The target was a cupin type-2 domain-containing protein, with this sequence: MAISHTAPGQPVDALPTGSSDSPERTSALFKSKDLEVMRLILKSGSSLPPHKVPGEITIHCLAGSISVTASGATHILRTGQLSFLLGNTVHDVVALEDTVALVTVAINK

The starting binder was a nanobody, numbered here sequentially along its chain: QLQLVESGGGLVQAGGSMRLSCAASRNVYEYDMGWHRQAPGKQRELVAKIFFSFTYDADSVKGRFTISRDNTKNTVYLQMNSLKVEDTAVYYCAAREIDSPRYYWGQGTQVTVSS

In silico complex, binder last:
Amino acid sequence: MAISHTAPGQPVDALPTGSSDSPERTSALFKSKDLEVMRLILKSGSSLPPHKVPGEITIHCLAGSISVTASGATHILRTGQLSFLLGNTVHDVVALEDTVALVTVAINK
Amino acid sequence: QLQLVESGGGLVQAGGSMRLSCAASRNVYEYDMGWHRQAPGKQRELVAKIFFSFTYDADSVKGRFTISRDNTKNTVYLQMNSLKVEDTAVYYCAAREIDSPRYYWGQGTQVTVSS
């Protein structure tokens, strides 16, 4: 499965179930004209190097905890917390424990 | 097995432009795809990355190099503008699944920038 495309209105599991429809790896849940939503799955201690996207994003910790460093500040998102970043904000992420996060990207022109 | 084939390298004058291509043997949208380079006598360094909609550019190339891709061709590009002699290196395409320790590497393509 290259990119997962859920039809508009069709529910999708935010937490992985381990099935072929909900793999336990980082994947796109859906991508539309204006939005991409991905499930980020990181083992404790894993990180994503500094990165950015033109649009605004939200990061929502569904399980575990992650550290997000942006604009010289570091904040920890625990289970149930979310934050957002403005477009073109360089940020990195470190998983402080096994983590599942939902990342929404506003895709703009 | 994921295979990566780079192309587009060669000789270019300082100030010029060049575009590298990395053709993947299958869809790599959910992979961390990157360009690395290794100059003679130096360590291999990350130049740019793309994964999902996110990108990264190293400070040494910021504003000059742009990573992009065409998912219909399973191909990642590195557009290199305003090239400098210090950009001379072998450029490698790399891929890994997010949070995976395993990297797949291409064979590399030589870029030589003459003054």

Every structure and every effect of a sequence change below was predicted by computer, not measured.

The first mutant combined F54→Y and D99→S, which made the nanobody a far poorer predicted binder than the starting design. The binder's F54, in CDR2, had nestled among target residues H51, K52, V53, I57, H91, V103 and V105. Its D99, in CDR3, had hydrogen bonded to the target's S46 and the backbone of K43. A tyrosine hydroxyl may be unwelcome in that partly greasy pocket, and serine may be too short to replace aspartate, but the mutant could not be placed reliably and the two effects could not be separated.

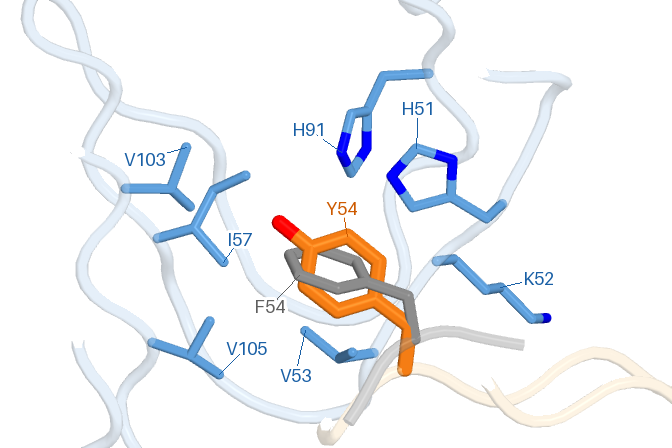
The F54→Y site, with the old side chain in gray, the new one in orange, and target residues including V53, I57, H91 and V105 in blue. Dashes in these pictures mark polar contacts in a single prediction; the discussion ignores those that don't recur across predictions.

Introduced together, F52→L and I98→Y gave a severely compromised predicted affinity. The binder's F52, in CDR2, had spread its ring across the target's T26, S27, A28, E36 and M38, while I98 in CDR3 had rested against the target's T26 and L48. No dependable binding arrangement emerged. Losing a flat ring at one site or adding a bulky one at the other could each have spoiled the fit.

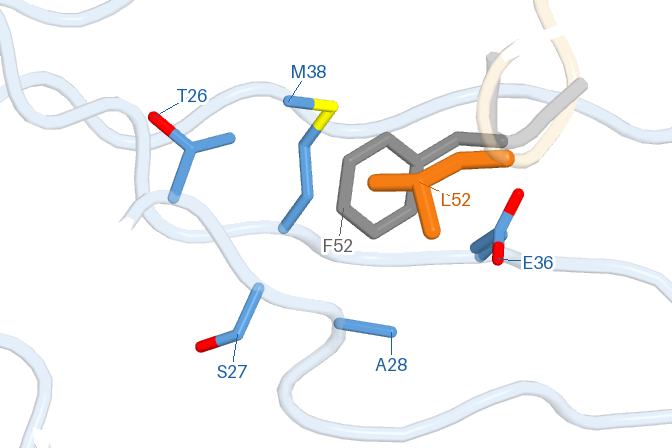
F52→L beside target residues T26, S27, A28, E36 and M38.

With E30→N and F52→D, predicted binding weakened. The binder's E30, in CDR1, had formed a salt bridge with the target's R25, touched S27 and hydrogen bonded to the backbone of A28. Asparagine instead lay against R25 and T26, bonding to the backbone of T26. Aspartate at binder position 52 put a negative charge near the target's E36, a likely source of repulsion. The whole binder shifted, and its Y29 lost hold of the target's I3 and E36.

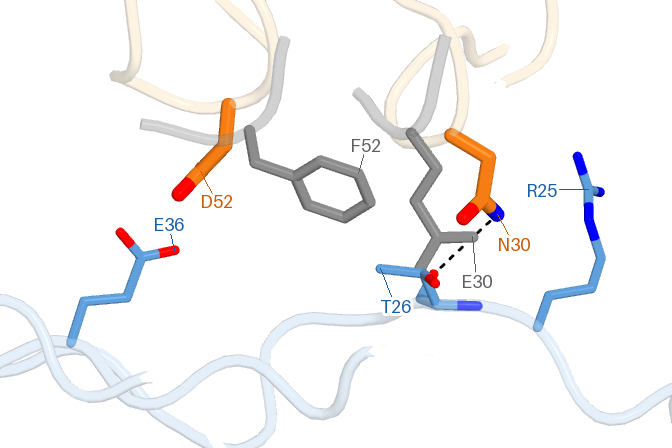
E30→N and F52→D near target residues R25, T26 and E36, with the old binder overlaid on the new pose.

Introducing Y56→G into CDR2 raised the predicted affinity, and this mutant became the working design. Tyrosine had leaned on the target's P50, whereas glycine only grazed P50 and H51. Reduced contact does not by itself explain a gain. Perhaps removing the ring, or freeing the backbone, let the loop settle more comfortably against the target.

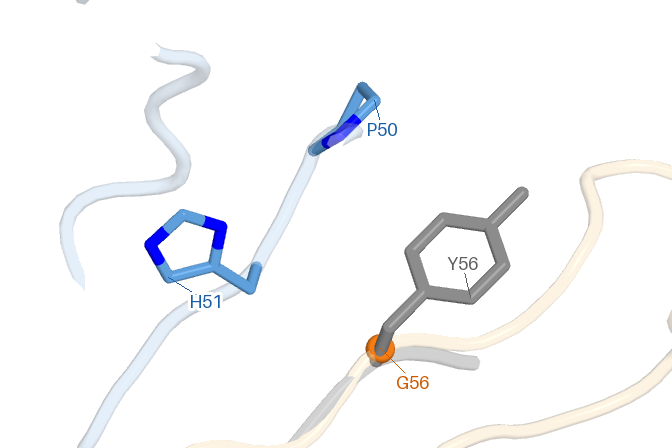
Y56→G next to target residues P50 and H51.

Next came E30→Q, and the result was a much looser predicted binder than the working design. In that design, the binder's E30 touched the target's S27 and hydrogen bonded to the backbone of A28, though it no longer showed the R25 salt bridge. Glutamine touched the target's I3 and S27 but lacked the hydrogen bond. A new contact between binder E97 and target R25 did not compensate, suggesting that the carboxylate's grip on the backbone mattered.

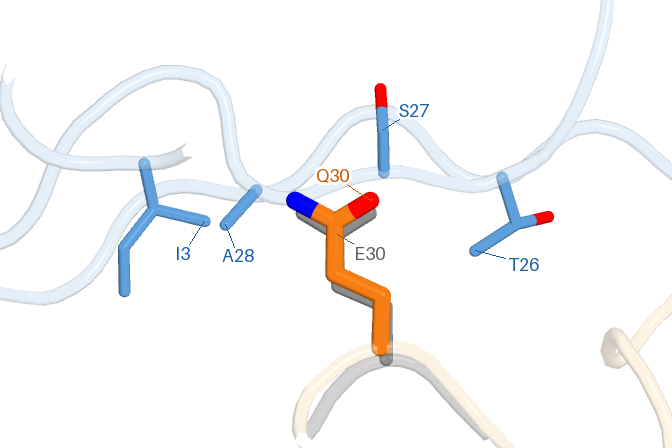
E30→Q among target residues I3, T26, S27 and A28.

A mutant carrying E30→Y and S53→T was built from the working design, and it was predicted to be much the weaker binder. Both original side chains had made hydrogen bonds, E30 to the target's A28 backbone and S53, in CDR2, to the target's E36. The mutant had no trustworthy pose to inspect. Tyrosine seems a poor stand-in for a carboxylate, but threonine's extra methyl group may also have contributed.

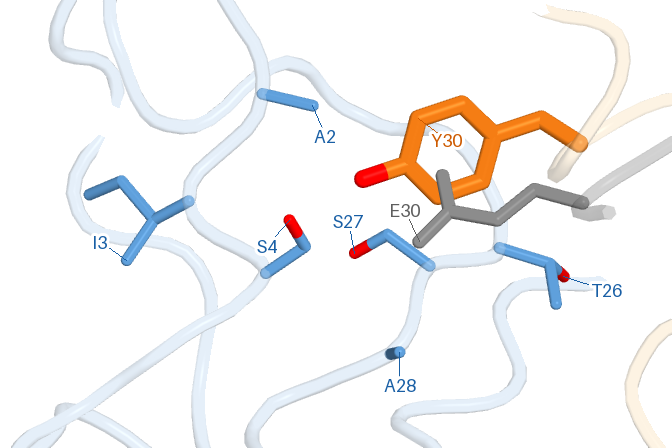
E30→Y with target residues I3, T26, S27 and A28 and their neighbors.

Relative to the working design, D99→N made the nanobody a poorer predicted binder. Asparagine kept the contact with the target's L42 and the hydrogen bonds to S46 and the K43 backbone, and it also pressed against K43. The contacts therefore do not explain the decline, although a neutral amide might form weaker hydrogen bonds here than a charged carboxylate.

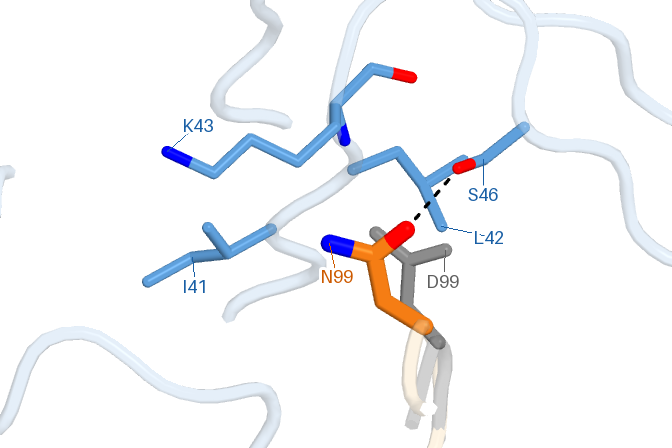
D99→N beside target residues I41, L42, K43 and S46.

Placed together in CDR2, F51→L and S53→R gave a reduced predicted affinity. The binder's F51 had lain against the target's L48 and H51, but leucine only brushed L48. Arginine formed a salt bridge with the target's E36 and reached I107, and binder F54 picked up target M38. The lost aromatic packing may have outweighed these gains, though neither substitution was tested alone.

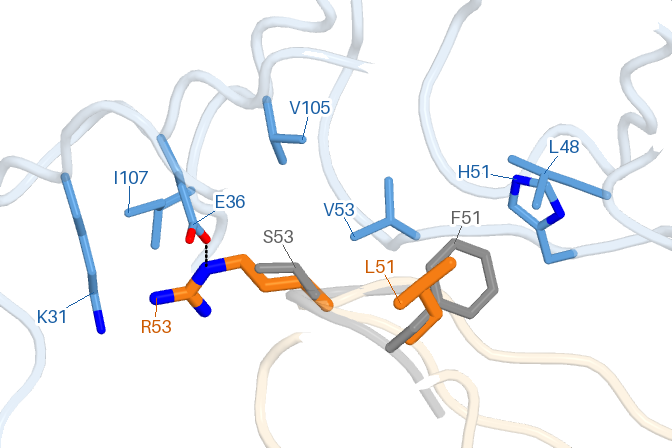
S53→R and F51→L with target residues including E36, L48, H51 and I107.

With S53→A, predicted binding held steady, and the working design stayed as it was. Alanine gave up serine's hydrogen bond to the target's E36 and made only glancing contact with E36, K52, V53 and V105. Elsewhere, binder I98 gained target L48, while binder F54 lost target V103. The serine's hydrogen bond appeared to be dispensable.

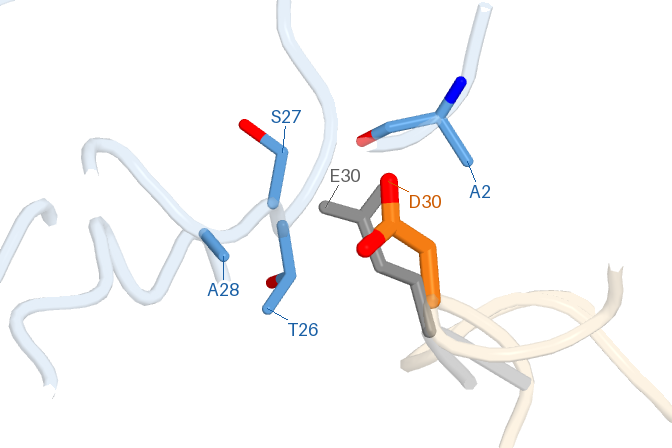
S53→A near target residues E36, V53 and V105.

Introducing E30→R into the binder sharply lowered its predicted affinity, and no convincing complex was found. Glutamate had sat against the target's S27 and accepted a hydrogen bond from the A28 backbone. Arginine's side chain cannot serve as that acceptor, and its positive charge might also be unwelcome near the target's R25.

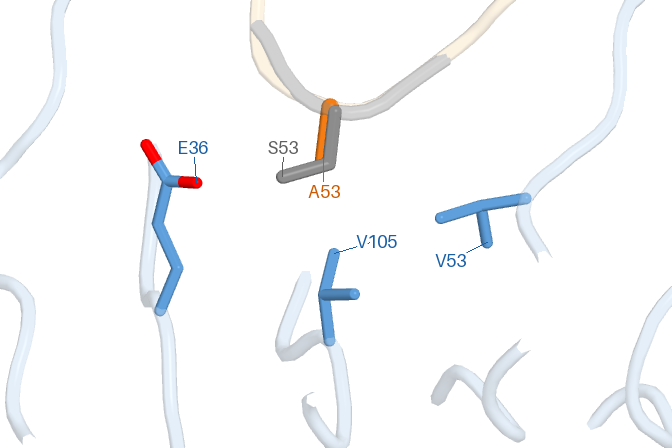
E30→R alongside target residues R25, T26, S27 and A28.

The next substitution was E30→D, which produced a looser predicted binder than the working design. Aspartate preserved the charge and the contact with the target's S27 but lost the hydrogen bond to A28. The binder's S53 gained a backbone hydrogen bond to target E36 without making up the difference. Since aspartate is one carbon shorter than glutamate, reach seemed to matter along with charge.

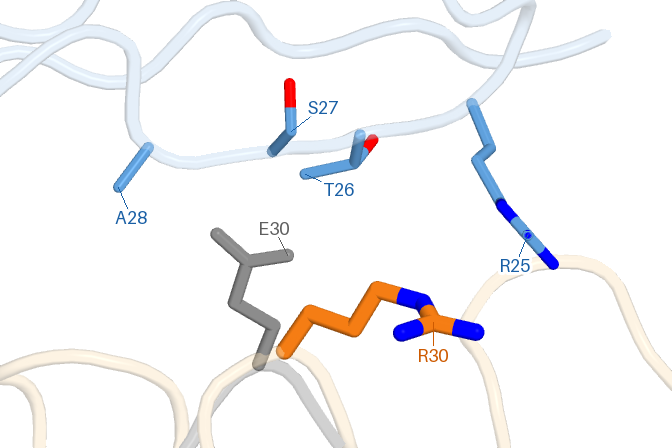
E30→D with target residues A2, T26, S27 and A28.

The I98→L mutant was made from the working design and was the weaker predicted binder of the two. Isoleucine had touched the target's T26, and leucine touched both T26 and L48. Next door, however, the binder's D99 lost its hydrogen bonds to the target's S46 and K43 backbone. Moving the side chain's branch point may have nudged CDR3 out of position, trading useful polar contacts for a little packing.

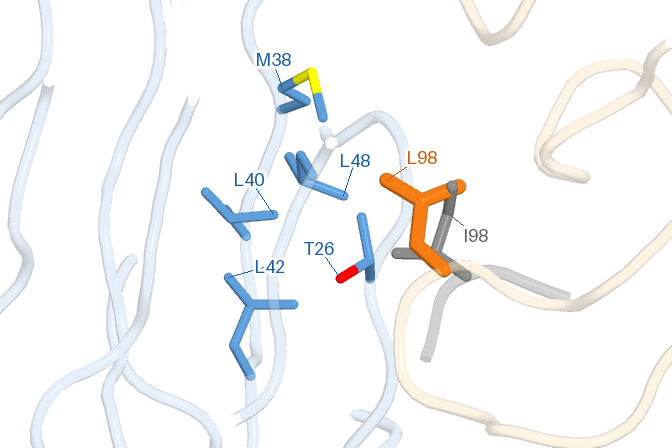
I98→L among target residues T26, M38, L40, L42 and L48.

Compared with the working design, F52→V and T55→E together made a far poorer predicted binder, one that could not be positioned with confidence. The binder's F52 had covered the target's T26, S27, A28 and M38, a surface valine is probably too small to span. Its T55 had made a backbone-to-backbone hydrogen bond with the target's K52. Glutamate could in principle keep that bond, but its share of the loss remained unknown.

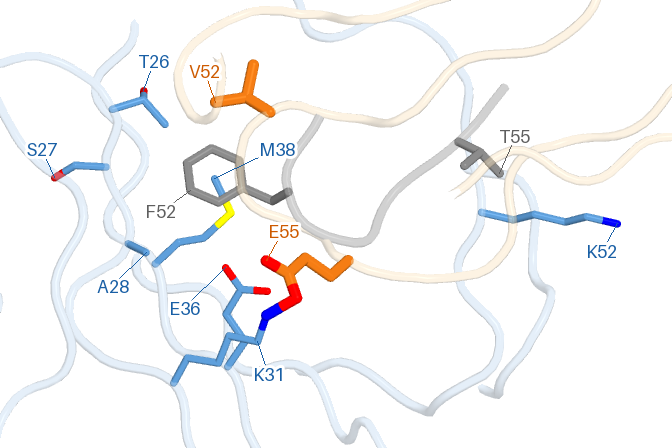
F52→V and T55→E with target residues including T26, A28, M38 and K52.

Introduced into CDR2, G56→T compromised the predicted affinity. Where glycine had skimmed the target's P50 and H51, threonine added a hydrogen bond to the P50 backbone, but the binder's K49 lost its contact with target P49. Both tyrosine and threonine had now fared worse than glycine, which suggested that room or flexibility was worth more here than a direct contact.

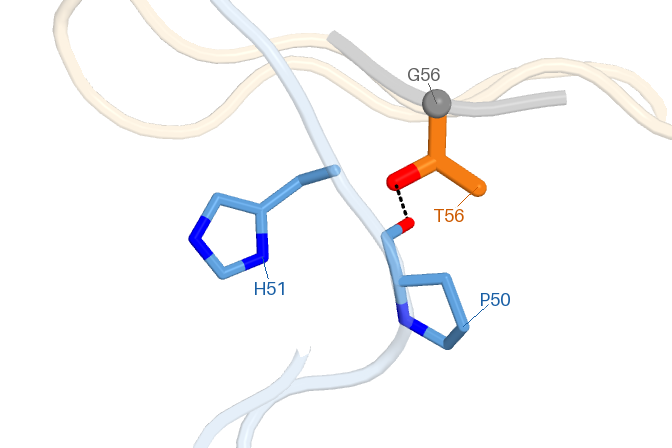
G56→T next to target residues P50 and H51.

With S53→M and R102→T, predicted binding improved, and both substitutions entered the working design. Methionine exchanged serine's hydrogen bond to the target's E36 for packing against I107, a natural partner for a long, nonpolar side chain. Binder position 102, in CDR3, had no lasting contact with the target before or after. Methionine offered the more visible explanation, but the gain could be assigned only to the pair.

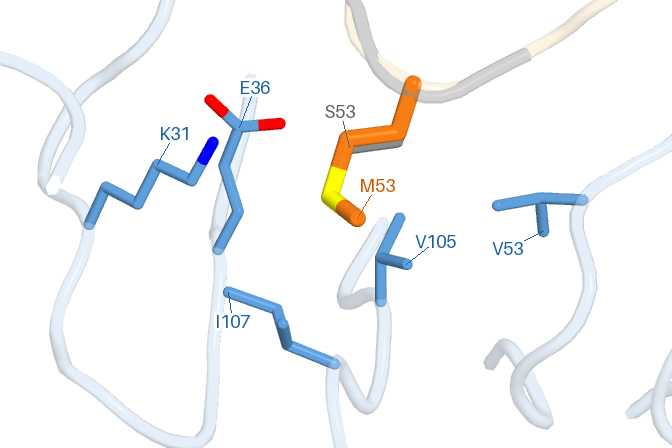
S53→M among target residues K31, E36, V53, V105 and I107.

Introducing M33→V and S100→A raised the predicted affinity, and this pair was carried forward too. Neither binder position, 33 in CDR1 or 100 in CDR3, touched the target consistently in either form, so the contacts offer no explanation. An indirect effect on loop shape or internal packing is possible.

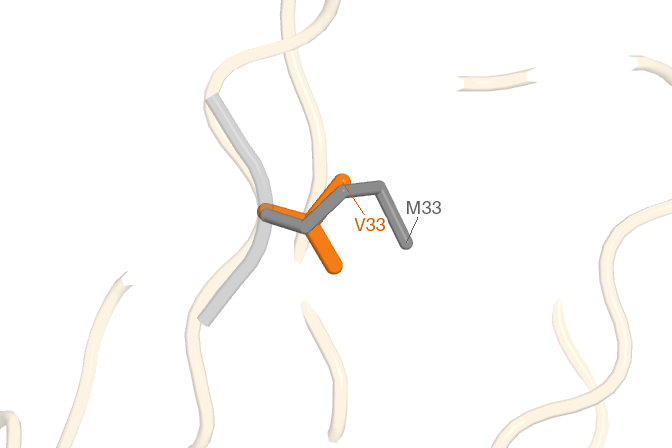
M33→V in the binder, with no target residue close enough to be drawn.

F52→L was then evaluated on its own, and the result was a much looser predicted binder than the working design. Leucine held on to the target's M38 but lost the ring's contacts with T26, S27 and A28. New packing of binder M53 against target E36, and of binder F54 against target M38, did not rescue it. This single substitution gave the clearest sign that position 52 benefits from a broad aromatic face, beyond being merely hydrophobic.

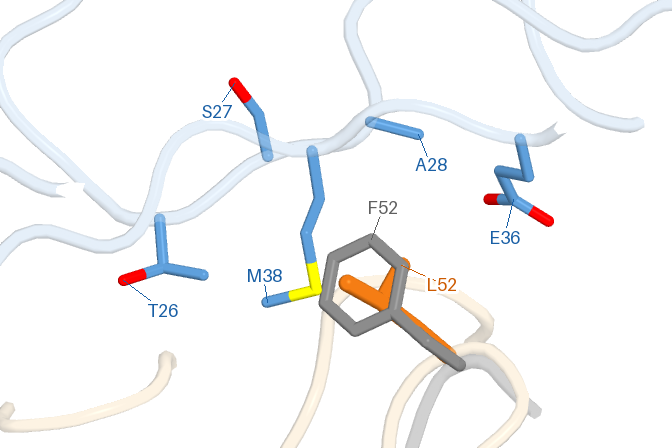
F52→L with target residues T26, S27, A28, E36 and M38.

A mutant with Y29→F and T55→H was built from the working design and was predicted to be by far the weaker binder. The binder's Y29, in CDR1, had packed against the target's I3 and E36 and hydrogen bonded to E36. Phenylalanine, lacking the hydroxyl, kept only the E36 packing. Histidine preserved the backbone bond to the target's K52 and added packing there, while binder M53 gained contact with target E36. The lost contacts point toward position 29, though histidine could not be cleared of a role.

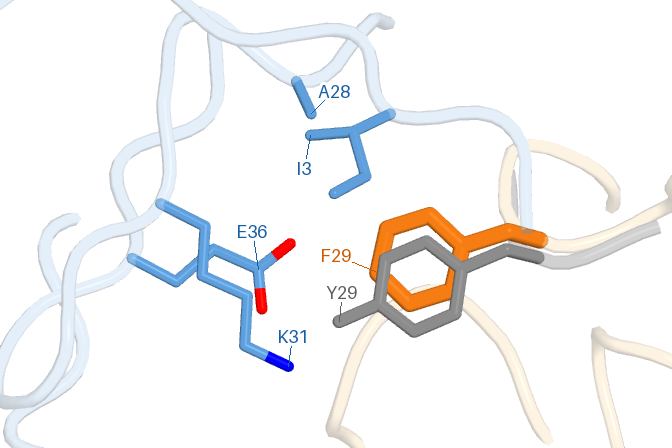
Y29→F beside target residues I3, A28, K31 and E36.

The best design overall carried M33→V, S53→M, Y56→G, S100→A and R102→T. It was predicted to bind far better than the starting nanobody, with a confidently modelled interface. Its sequence was: QLQLVESGGGLVQAGGSMRLSCAASRNVYEYDVGWHRQAPGKQRELVAKIFFMFTGDADSVKGRFTISRDNTKNTVYLQMNSLKVEDTAVYYCAAREIDAPTYYWGQGTQVTVSS

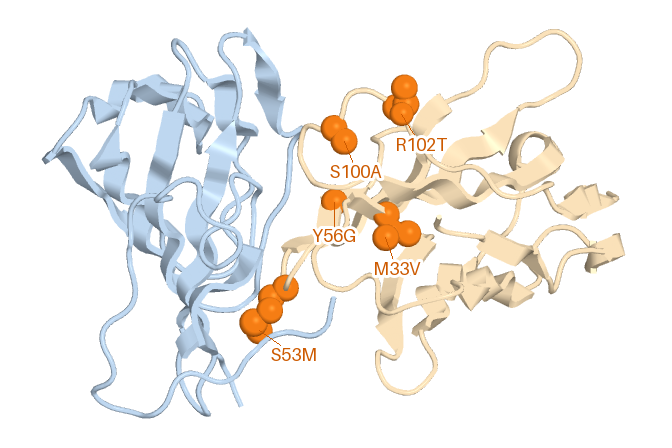
The whole final complex, with the target in pale blue, the binder in pale orange and the side chains that differ from the start as orange spheres.

For this target, the predictions favored an interface built around the aromatic rings of CDR2. Binder F52 covered the target's T26 to A28 and M38, binder F51 met the target's L48 and H51, and binder F54 filled the pocket around the target's V53, I57, H91 and V105. The evidence was firmest for F52, since the other two were changed only in pairs. In the same loop, the preferred design had methionine at 53 reaching target I107, the backbone of 55 paired with target K52, and glycine at 56.

Around that core, the predictions favored precisely placed side chains: glutamate at binder position 30 for the target's A28 backbone, aspartate at 99 for the target's K43 backbone and S46, isoleucine at 98 against target T26, and probably tyrosine at 29 for target E36. The binder's V33, A100 and T102 came with predicted gains but had no clear role at the interface. The changes to avoid were shrinking the ring at 52, adding bulk at 56, and assuming that a near match at 30, 98 or 99 would do, since even conservative substitutions there weakened predicted binding.